# Editing a minibinder against a RusA-like resolvase

The target is a RusA-like resolvase from Streptomyces.

Target sequence: MIQPFTITLPAGLPLLNANRRTHHHIRATRTRTIRAAAIEAVAEHRPLMEALAAAKPGVLFQRARIVGYLRPARAGRADPANWYPSFKAAVDGLVDAGLLEDDDHTRLVGPDMRLGSKTAGGQLVLVIHDATNWTDTAAPEALPLGCNPADCCGDPSAHLPLAGGAA

Starting minibinder: DAAEERLIEAYLRLMRVVLRLVKKGKLTADEAEKIFNKQLARLRRSAKRMPSGKSAREIERIRDEIEEARRKE

Predicted complex (target, then binder):
Amino acid sequence: MIQPFTITLPAGLPLLNANRRTHHHIRATRTRTIRAAAIEAVAEHRPLMEALAAAKPGVLFQRARIVGYLRPARAGRADPANWYPSFKAAVDGLVDAGLLEDDDHTRLVGPDMRLGSKTAGGQLVLVIHDATNWTDTAAPEALPLGCNPADCCGDPSAHLPLAGGAA
Amino acid sequence: DAAEERLIEAYLRLMRVVLRLVKKGKLTADEAEKIFNKQLARLRRSAKRMPSGKSAREIERIRDEIEEARRKE
Repeated sequence: MIQPFTITLPAGLPLLNANRRTHHHIRATRTRTIRAAAIEAVAEHRPLMEALAAAKPGVLFQRARIVGYLRPARAGRADPANWYPSFKAAVDGLVDAGLLEDDDHTRLVGPDMRLGSKTAGGQLVLVIHDATNWTDTAAPEALPLGCNPADCCGDPSAHLPLAGGAA
Repeated sequence: DAAEERLIEAYLRLMRVVLRLVKKGKLTADEAEKIFNKQLARLRRSAKRMPSGKSAREIERIRDEIEEARRKE
């Protein structure tokens, strides 16, 4: 089992928010900057670099779970999922750096996106955990995908408990 | 000794990543040059000895390729 690592990107880094209309050139620049910042955060992290050195020639985690924290610039309610493009760019940087082979479902659980404590300028923090023993106990076949109770199987109680009120 | 050589190789892998990203258009050459210089400085502070042999030649090759990319931009 590999110990968890915390990868802290610089405070004040310009981030991407899915709810904002942003010119494609600005989005591309921020994507590159966030990706590069993740690589640099790895390079700055001496215990992580030592772990990467010990993992030669492979990747550090065969499978990983990543919990992402958005530390907002301002107090108040926020939906951290709106910063998914920023988390994706950061995860791409961790893949580049060799923490994991790829970010597909066979290699990555998450990232989970959570709200962290406030900090001036805002900040992304990623915590990467060994997921070798991760088991997904919520099988999709237990819930019909795309099922409308009126159209699918005729048994509303088998699908969405809240949907039973919609009769 | 062996641990130090593995650490040098880990920094070299990150330097190679930076060059690959420039070649794929995922970083500009100016961004890559800044990152490469920081990584090289970290390697020099972290290693007990200067990189030599193949490692030193690869560091110089990566620097030259980033500089060439910068001149073309």

All structures and outcomes here are computed, and none has been measured in the lab.

## Contacts along the two helices

What does Tyr11Phe + Ile35Ala do to the starting design, our first baseline? Binder Tyr11, on helix 1, rests against target Met49, while Ile35, on helix 2, meets target Glu40.

Prediction: The pair is strongly deleterious, leaving no reliable bound arrangement. Losing either the hydroxyl or the hydrophobic bulk could be responsible.

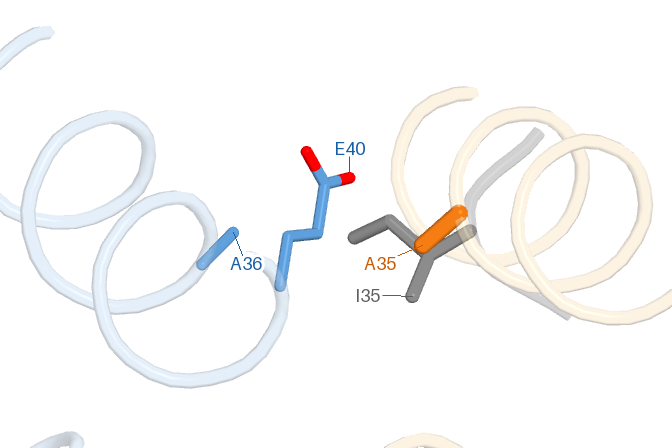
Ile35Ala near target Ala36 and Glu40, with the old side chain gray, the new one orange and target residues blue. The close-ups each come from a single predicted structure, whose polar contacts are dashed; the text follows the consensus of the predictions, so the two can differ.

How about Ala10His + Glu31Gln? Binder Ala10 sits against target Ala53, and Glu31 forms a salt bridge with target Arg32.

Prediction: This candidate is also strongly deleterious and cannot be placed with confidence. Histidine may crowd a small space, and glutamine gives up a charge pair.

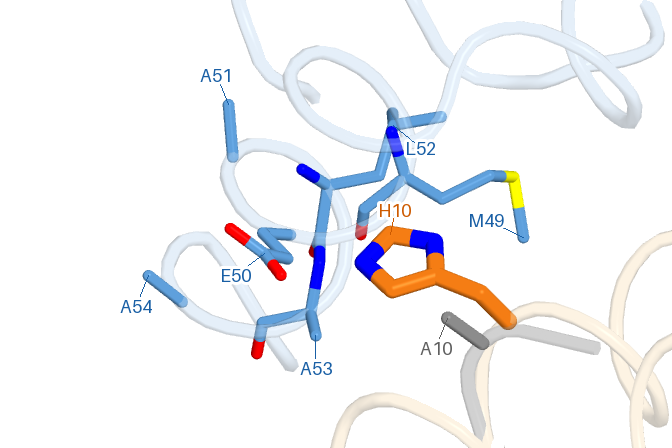
Ala10His, overlaid on the baseline's pose, beside target residues Met49 through Ala54.

What follows from Arg6Pro + Glu9Lys? Early in helix 1, Arg6 touches target Ala53 and Glu9 touches target Lys56.

Prediction: The effect is neutral, so the baseline stays. Pro6 still meets target Ala53, while Lys9 finds no lasting partner. Binder Arg13 loses its hydrogen bond to the target backbone at Leu52, but Tyr11 gains one at target Ala43, perhaps compensating.

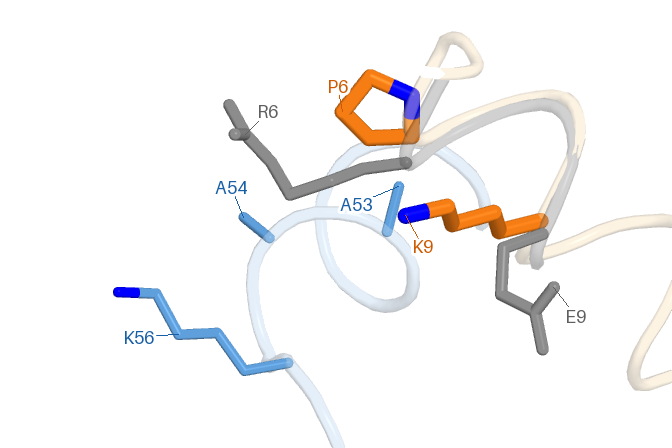
Arg6Pro + Glu9Lys with target Ala53, Ala54 and Lys56.

## Helix 2 and its neighbors

Does Lys34His + Gln39Ile change anything? Binder Lys34 has no consistent contact, and Gln39 only grazes target Ile39, Glu40 and Ala43.

Prediction: The candidate is beneficial and becomes the baseline. Neither new side chain engages the target much, so the gain may be indirect. Binder Lys38 takes over from Arg42 in a salt bridge with target Glu40, and binder Leu7 now reaches target Glu50.

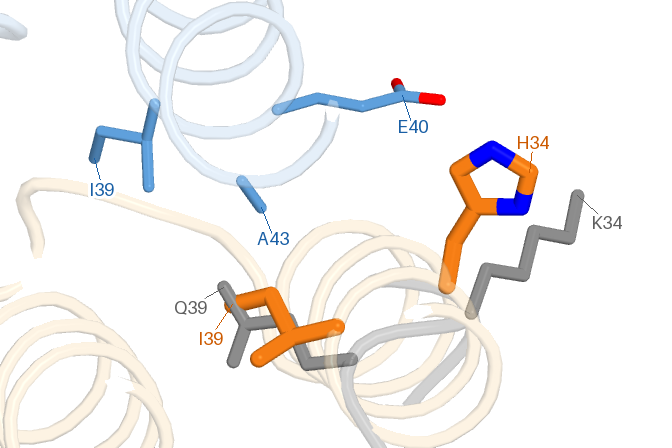
Gln39Ile + Lys34His with target Ile39, Glu40 and Ala43.

What comes of adding Leu7Phe + Ile35Ala + Ser46Asn? Leu7 lies against target Met49 and Glu50, Ile35 now meets target Ala36, and Ser46 touches target Arg46 and makes a backbone hydrogen bond to it.

Prediction: Together they are beneficial, and all three join the baseline. Phe7 keeps the same partners, Ala35 meets target Glu40, and Asn46 makes only glancing contact. Binder Ile39 and Arg42 settle against target Ala43, and binder Leu27 against target Arg32. A broader ring at 7 and less bulk at 35 may seat the helices better. Ile35Ala is evidently acceptable here, which casts suspicion on the earlier Tyr11Phe.

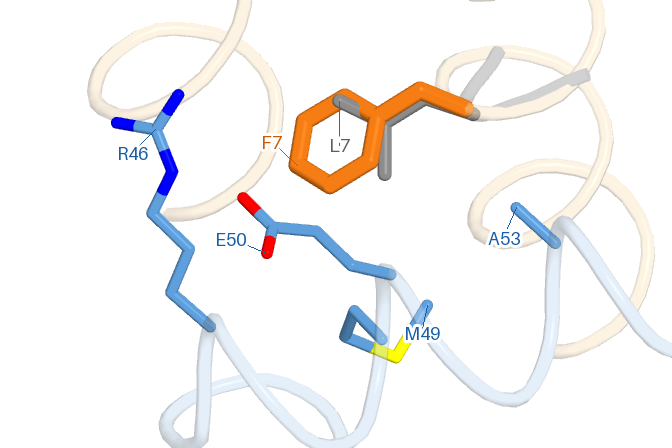
Leu7Phe among target Arg46, Met49, Glu50 and Ala53.

## The central patch and the loop side

Where does Leu14Tyr + Thr28Ser + Lys38Arg lead? Binder Leu14 nestles among target Ala43, Met49 and Ala97. Thr28 skims target Arg32, and Lys38 pairs with target Glu40.

Prediction: The result is strongly deleterious, and the binder docks differently. Tyr14 hydrogen-bonds to the backbone of target Ala97, Ser28 loses touch, and Arg38 pairs with target Glu101. Tyrosine may be too large or polar for the leucine's site. New polar contacts alone do not make a better design.

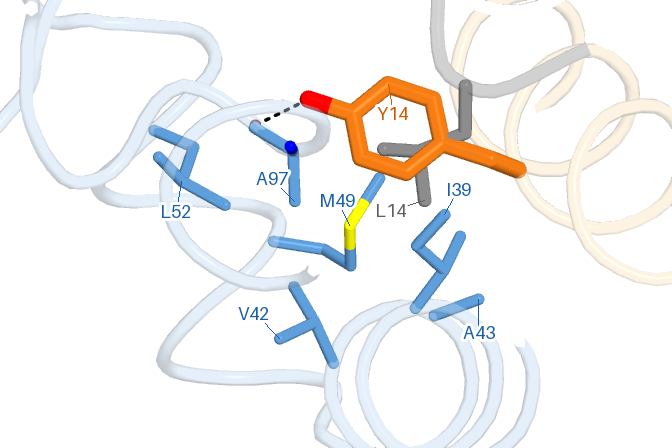
Leu14Tyr with target Ile39, Ala43, Met49 and Ala97.

What about Glu31Asn + Arg42Ala? Both binder residues form salt bridges, Glu31 with target Arg32 and Arg42 with target Glu44.

Prediction: This pair is neutral and is not carried forward. Both bridges disappear, but Asn31 hydrogen-bonds to target Thr33, and the binder's Gly25 backbone bonds to target Arg32. These and other new loop contacts may offset the loss.

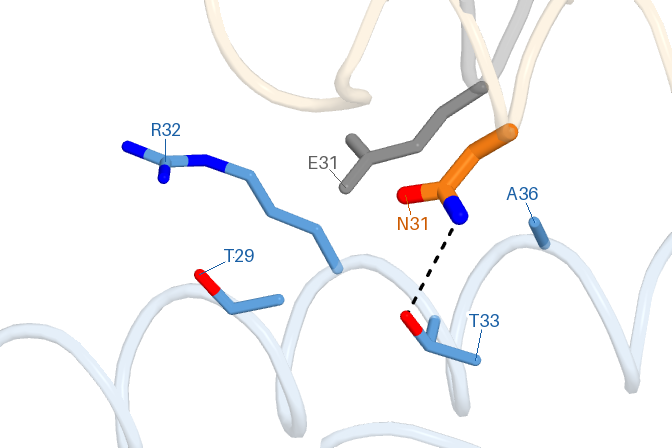
Glu31Asn beside target Thr29, Arg32, Thr33 and Ala36.

How does Tyr11His + Glu31Thr fare? Binder Tyr11 lies on target Ala43 and Met49 and hydrogen-bonds to that alanine's backbone. Glu31 contacts target Arg32 and Thr33.

Prediction: It is strongly deleterious, with no dependable model of the complex. Both candidates replacing Tyr11 have ended this way, suggesting that tyrosine matters, although each carries another edit.

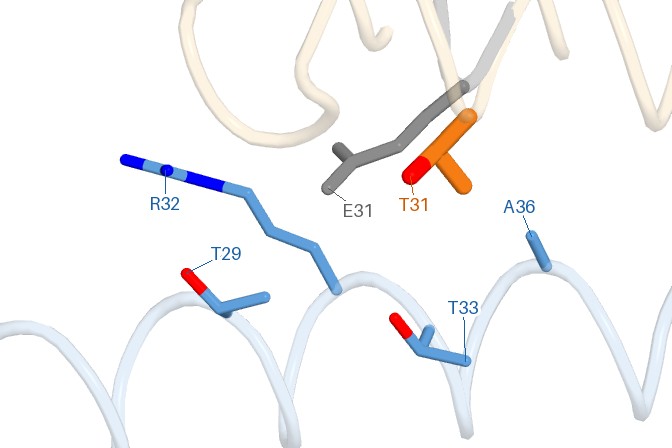
Glu31Thr beside target Thr29, Arg32, Thr33 and Ala36.

What happens with Leu21His + Leu27Asp + His34Tyr? Leu21 leans on target Asp96, Leu27 on target Arg32, and His34 just brushes target Glu40.

Prediction: The trio is strongly deleterious, even though His21 hydrogen-bonds to target Asp96 and Asp27 forms a salt bridge with target Arg35. Tyr34 stays marginal. Polar groups must shed water to pair up, so these bonds may not repay the loss of two leucines.

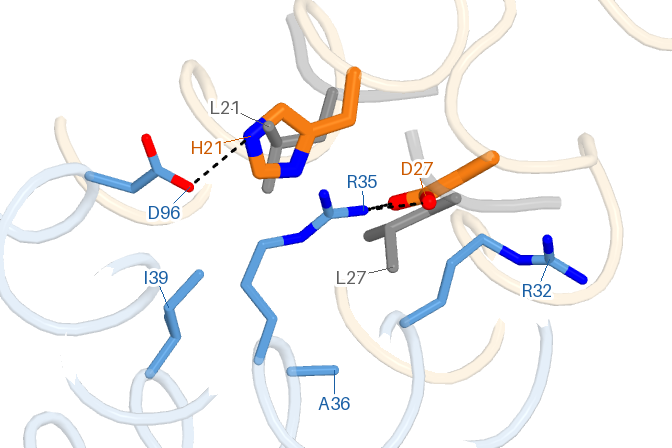
Leu21His + Leu27Asp with target Arg32, Arg35 and Asp96.

And Ala10Met + Leu14Ala? Binder Ala10 faces target Ala53, while Leu14 spans target Ala43, Met49 and Ala97.

Prediction: Redistributing bulk this way is strongly deleterious, and no convincing pose emerges. Alanine probably leaves a gap at 14, and methionine may not fit at 10.

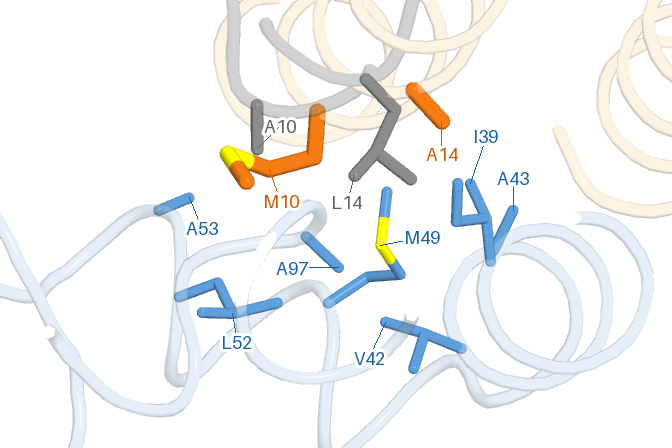
Leu14Ala + Ala10Met with target Ala43, Met49, Ala53 and Ala97.

What is the effect of Arg6Glu + Ala10Leu + Arg20Phe? Binder Arg6 lightly touches target Ala53, Ala10 sits against it, and Arg20 has no regular partner.

Prediction: The combination is strongly deleterious despite added contacts. Glu6 reaches target Lys56, and Leu10 touches target Met49, Leu52 and Ala53, while binder Arg13 loses its hydrogen bond. A larger residue at 10 may wedge the helix away, which would fit the histidine and methionine results too.

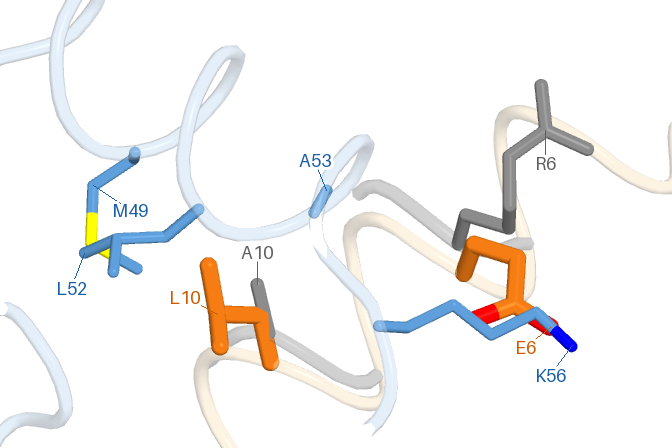
Ala10Leu + Arg6Glu with target Met49, Leu52, Ala53 and Lys56.

How does the interface respond to Leu21Arg + Glu31Asp? Leu21 rests on target Asp96, and Glu31 pairs with target Arg32.

Prediction: The outcome is strongly deleterious. Arg21 forms a salt bridge with target Asp96 but also sits close to the positive target Arg35. The shorter Asp31 holds no contact, and binder Leu27 leaves target Arg32. Repulsion and lost reach could both contribute.

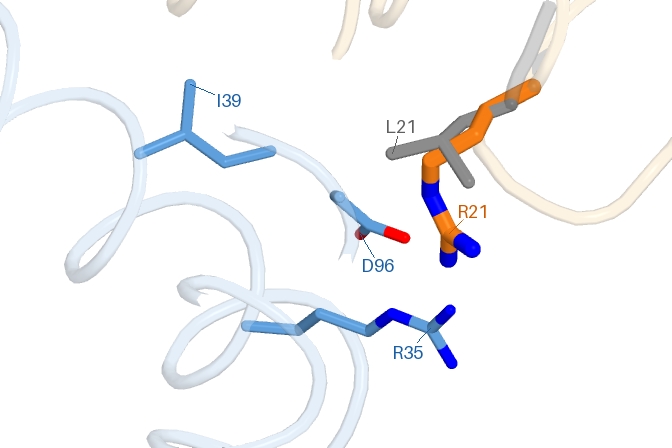
Leu21Arg with target Arg35, Ile39 and Asp96.

What if two acids become amides, in Glu9Gln + Glu31Gln? In this baseline Glu9 has no persistent contact, while Glu31 touches target Thr33 and bridges to target Arg32.

Prediction: This is strongly deleterious. Gln9 remains unengaged, and Gln31 touches target Arg32 and hydrogen-bonds to target Thr33. The missing salt bridge cannot be the whole explanation, since the Asn31 candidate lacks it too. That candidate's extra loop contacts may make the difference.

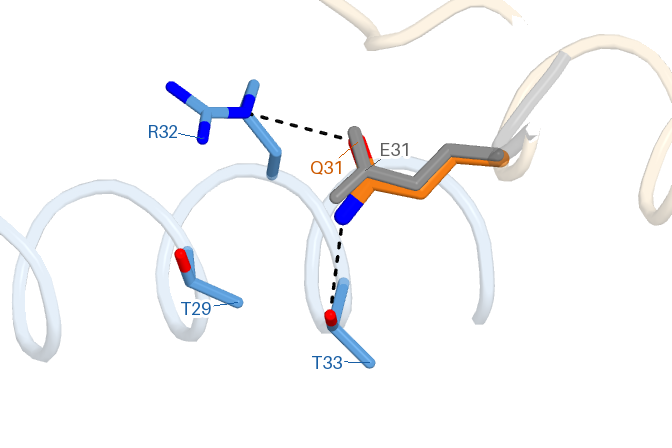
Glu31Gln with target Thr29, Arg32 and Thr33.

What does Leu14Val + His34Val bring? Binder Leu14 contacts target Ala43, Met49 and Ala97, whereas His34 scarcely reaches target Glu40.

Prediction: The candidate is deleterious, though less so than the others that replace Leu14. Val14 retains only target Met49, and Val34 has no stable contact. Valine is hydrophobic but seems too short to span the patch.

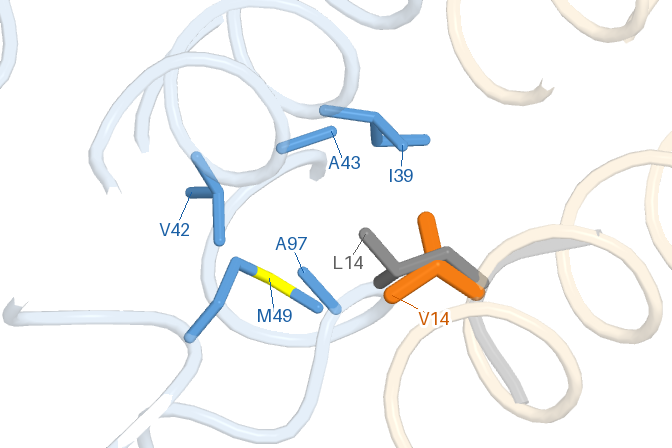
Leu14Val with target Ile39, Val42, Ala43, Met49 and Ala97.

## The binder's arginines

What results from Arg6Ala + Arg13Asp + Arg42Ala? Arg6 grazes target Ala53, Arg13 bonds to the backbone of target Leu52, and Arg42 pairs with target Glu44.

Prediction: The set is neutral, leaving the baseline in place. Asp13 forms a salt bridge with target Lys56, Ala42 still touches target Ala43 and Glu44, and binder Arg45 picks up the bridge to that glutamate. Substitute charge pairs plausibly balance the losses.

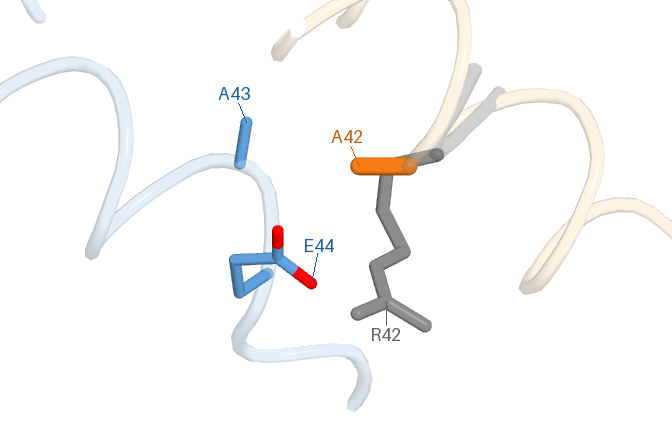
Arg42Ala with target Ala43 and Glu44.

How does Arg6Ile + Arg20Tyr compare? Binder Arg6 makes faint contact with target Ala53, and Arg20 makes none consistently.

Prediction: The pair is strongly deleterious, and the binder shifts position. Ile6 rests on target Ala53, while Tyr20 remains without a partner. The contacts do not explain the decline.

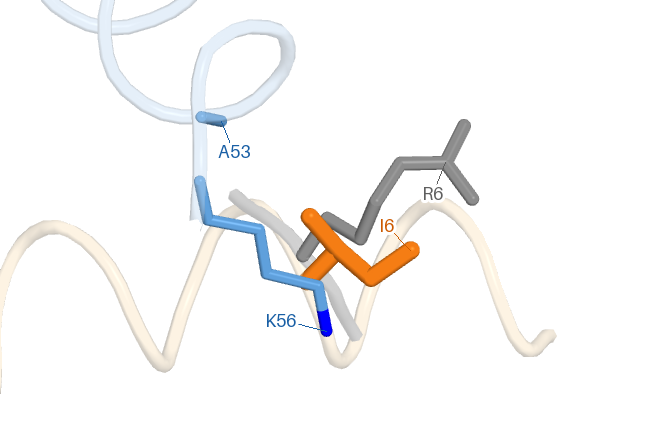
Arg6Ile with target Ala53 and Lys56.

## The interface as a whole

The best design carries Leu7Phe + Lys34His + Ile35Ala + Gln39Ile + Ser46Asn. Relative to the start, this combination is predicted to be strongly beneficial, and its interface is modelled with confidence.

Final sequence: DAAEERFIEAYLRLMRVVLRLVKKGKLTADEAEHAFNKILARLRRNAKRMPSGKSAREIERIRDEIEEARRKE

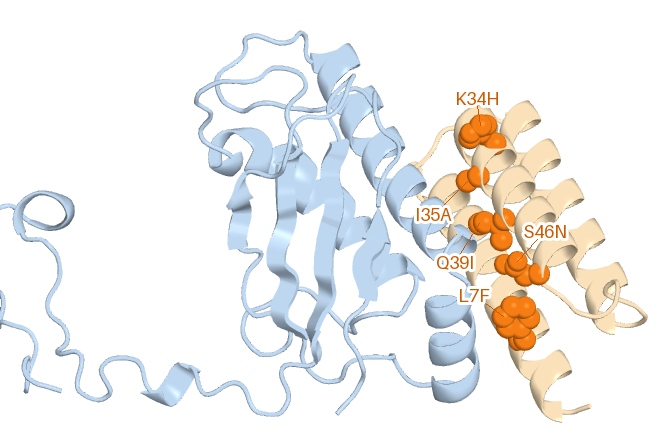
The final complex, with the target pale blue, the binder pale orange and side chains that differ from the start as orange spheres.

Every candidate combines edits, so lessons about single positions are inferences. The predictions favor a closely fitted, mostly hydrophobic face on helix 1. Binder Phe7 and Tyr11 cover target Met49, a small Ala10 faces target Ala53, and Leu14 spans target Ala43, Met49 and Ala97. Around the loop, they favor leucines at binder positions 21 and 27, with Glu31 reaching target Arg32. On helix 2, binder Ala35 and Lys38 meet target Glu40, and binder Ile39 meets target Ala43. The binder's Arg13 and Arg42 look replaceable when other contacts compensate.

The predictions argue against enlarging binder position 10, replacing Tyr11, resizing Leu14, or trading the leucines at 21 and 27 for polar residues. Aromatics at 20 are suspect for unclear reasons, and among replacements for Glu31, only asparagine appears in a candidate that holds level. Overall, they favor preserving the fit of these side chains over adding hydrogen bonds or salt bridges at their expense.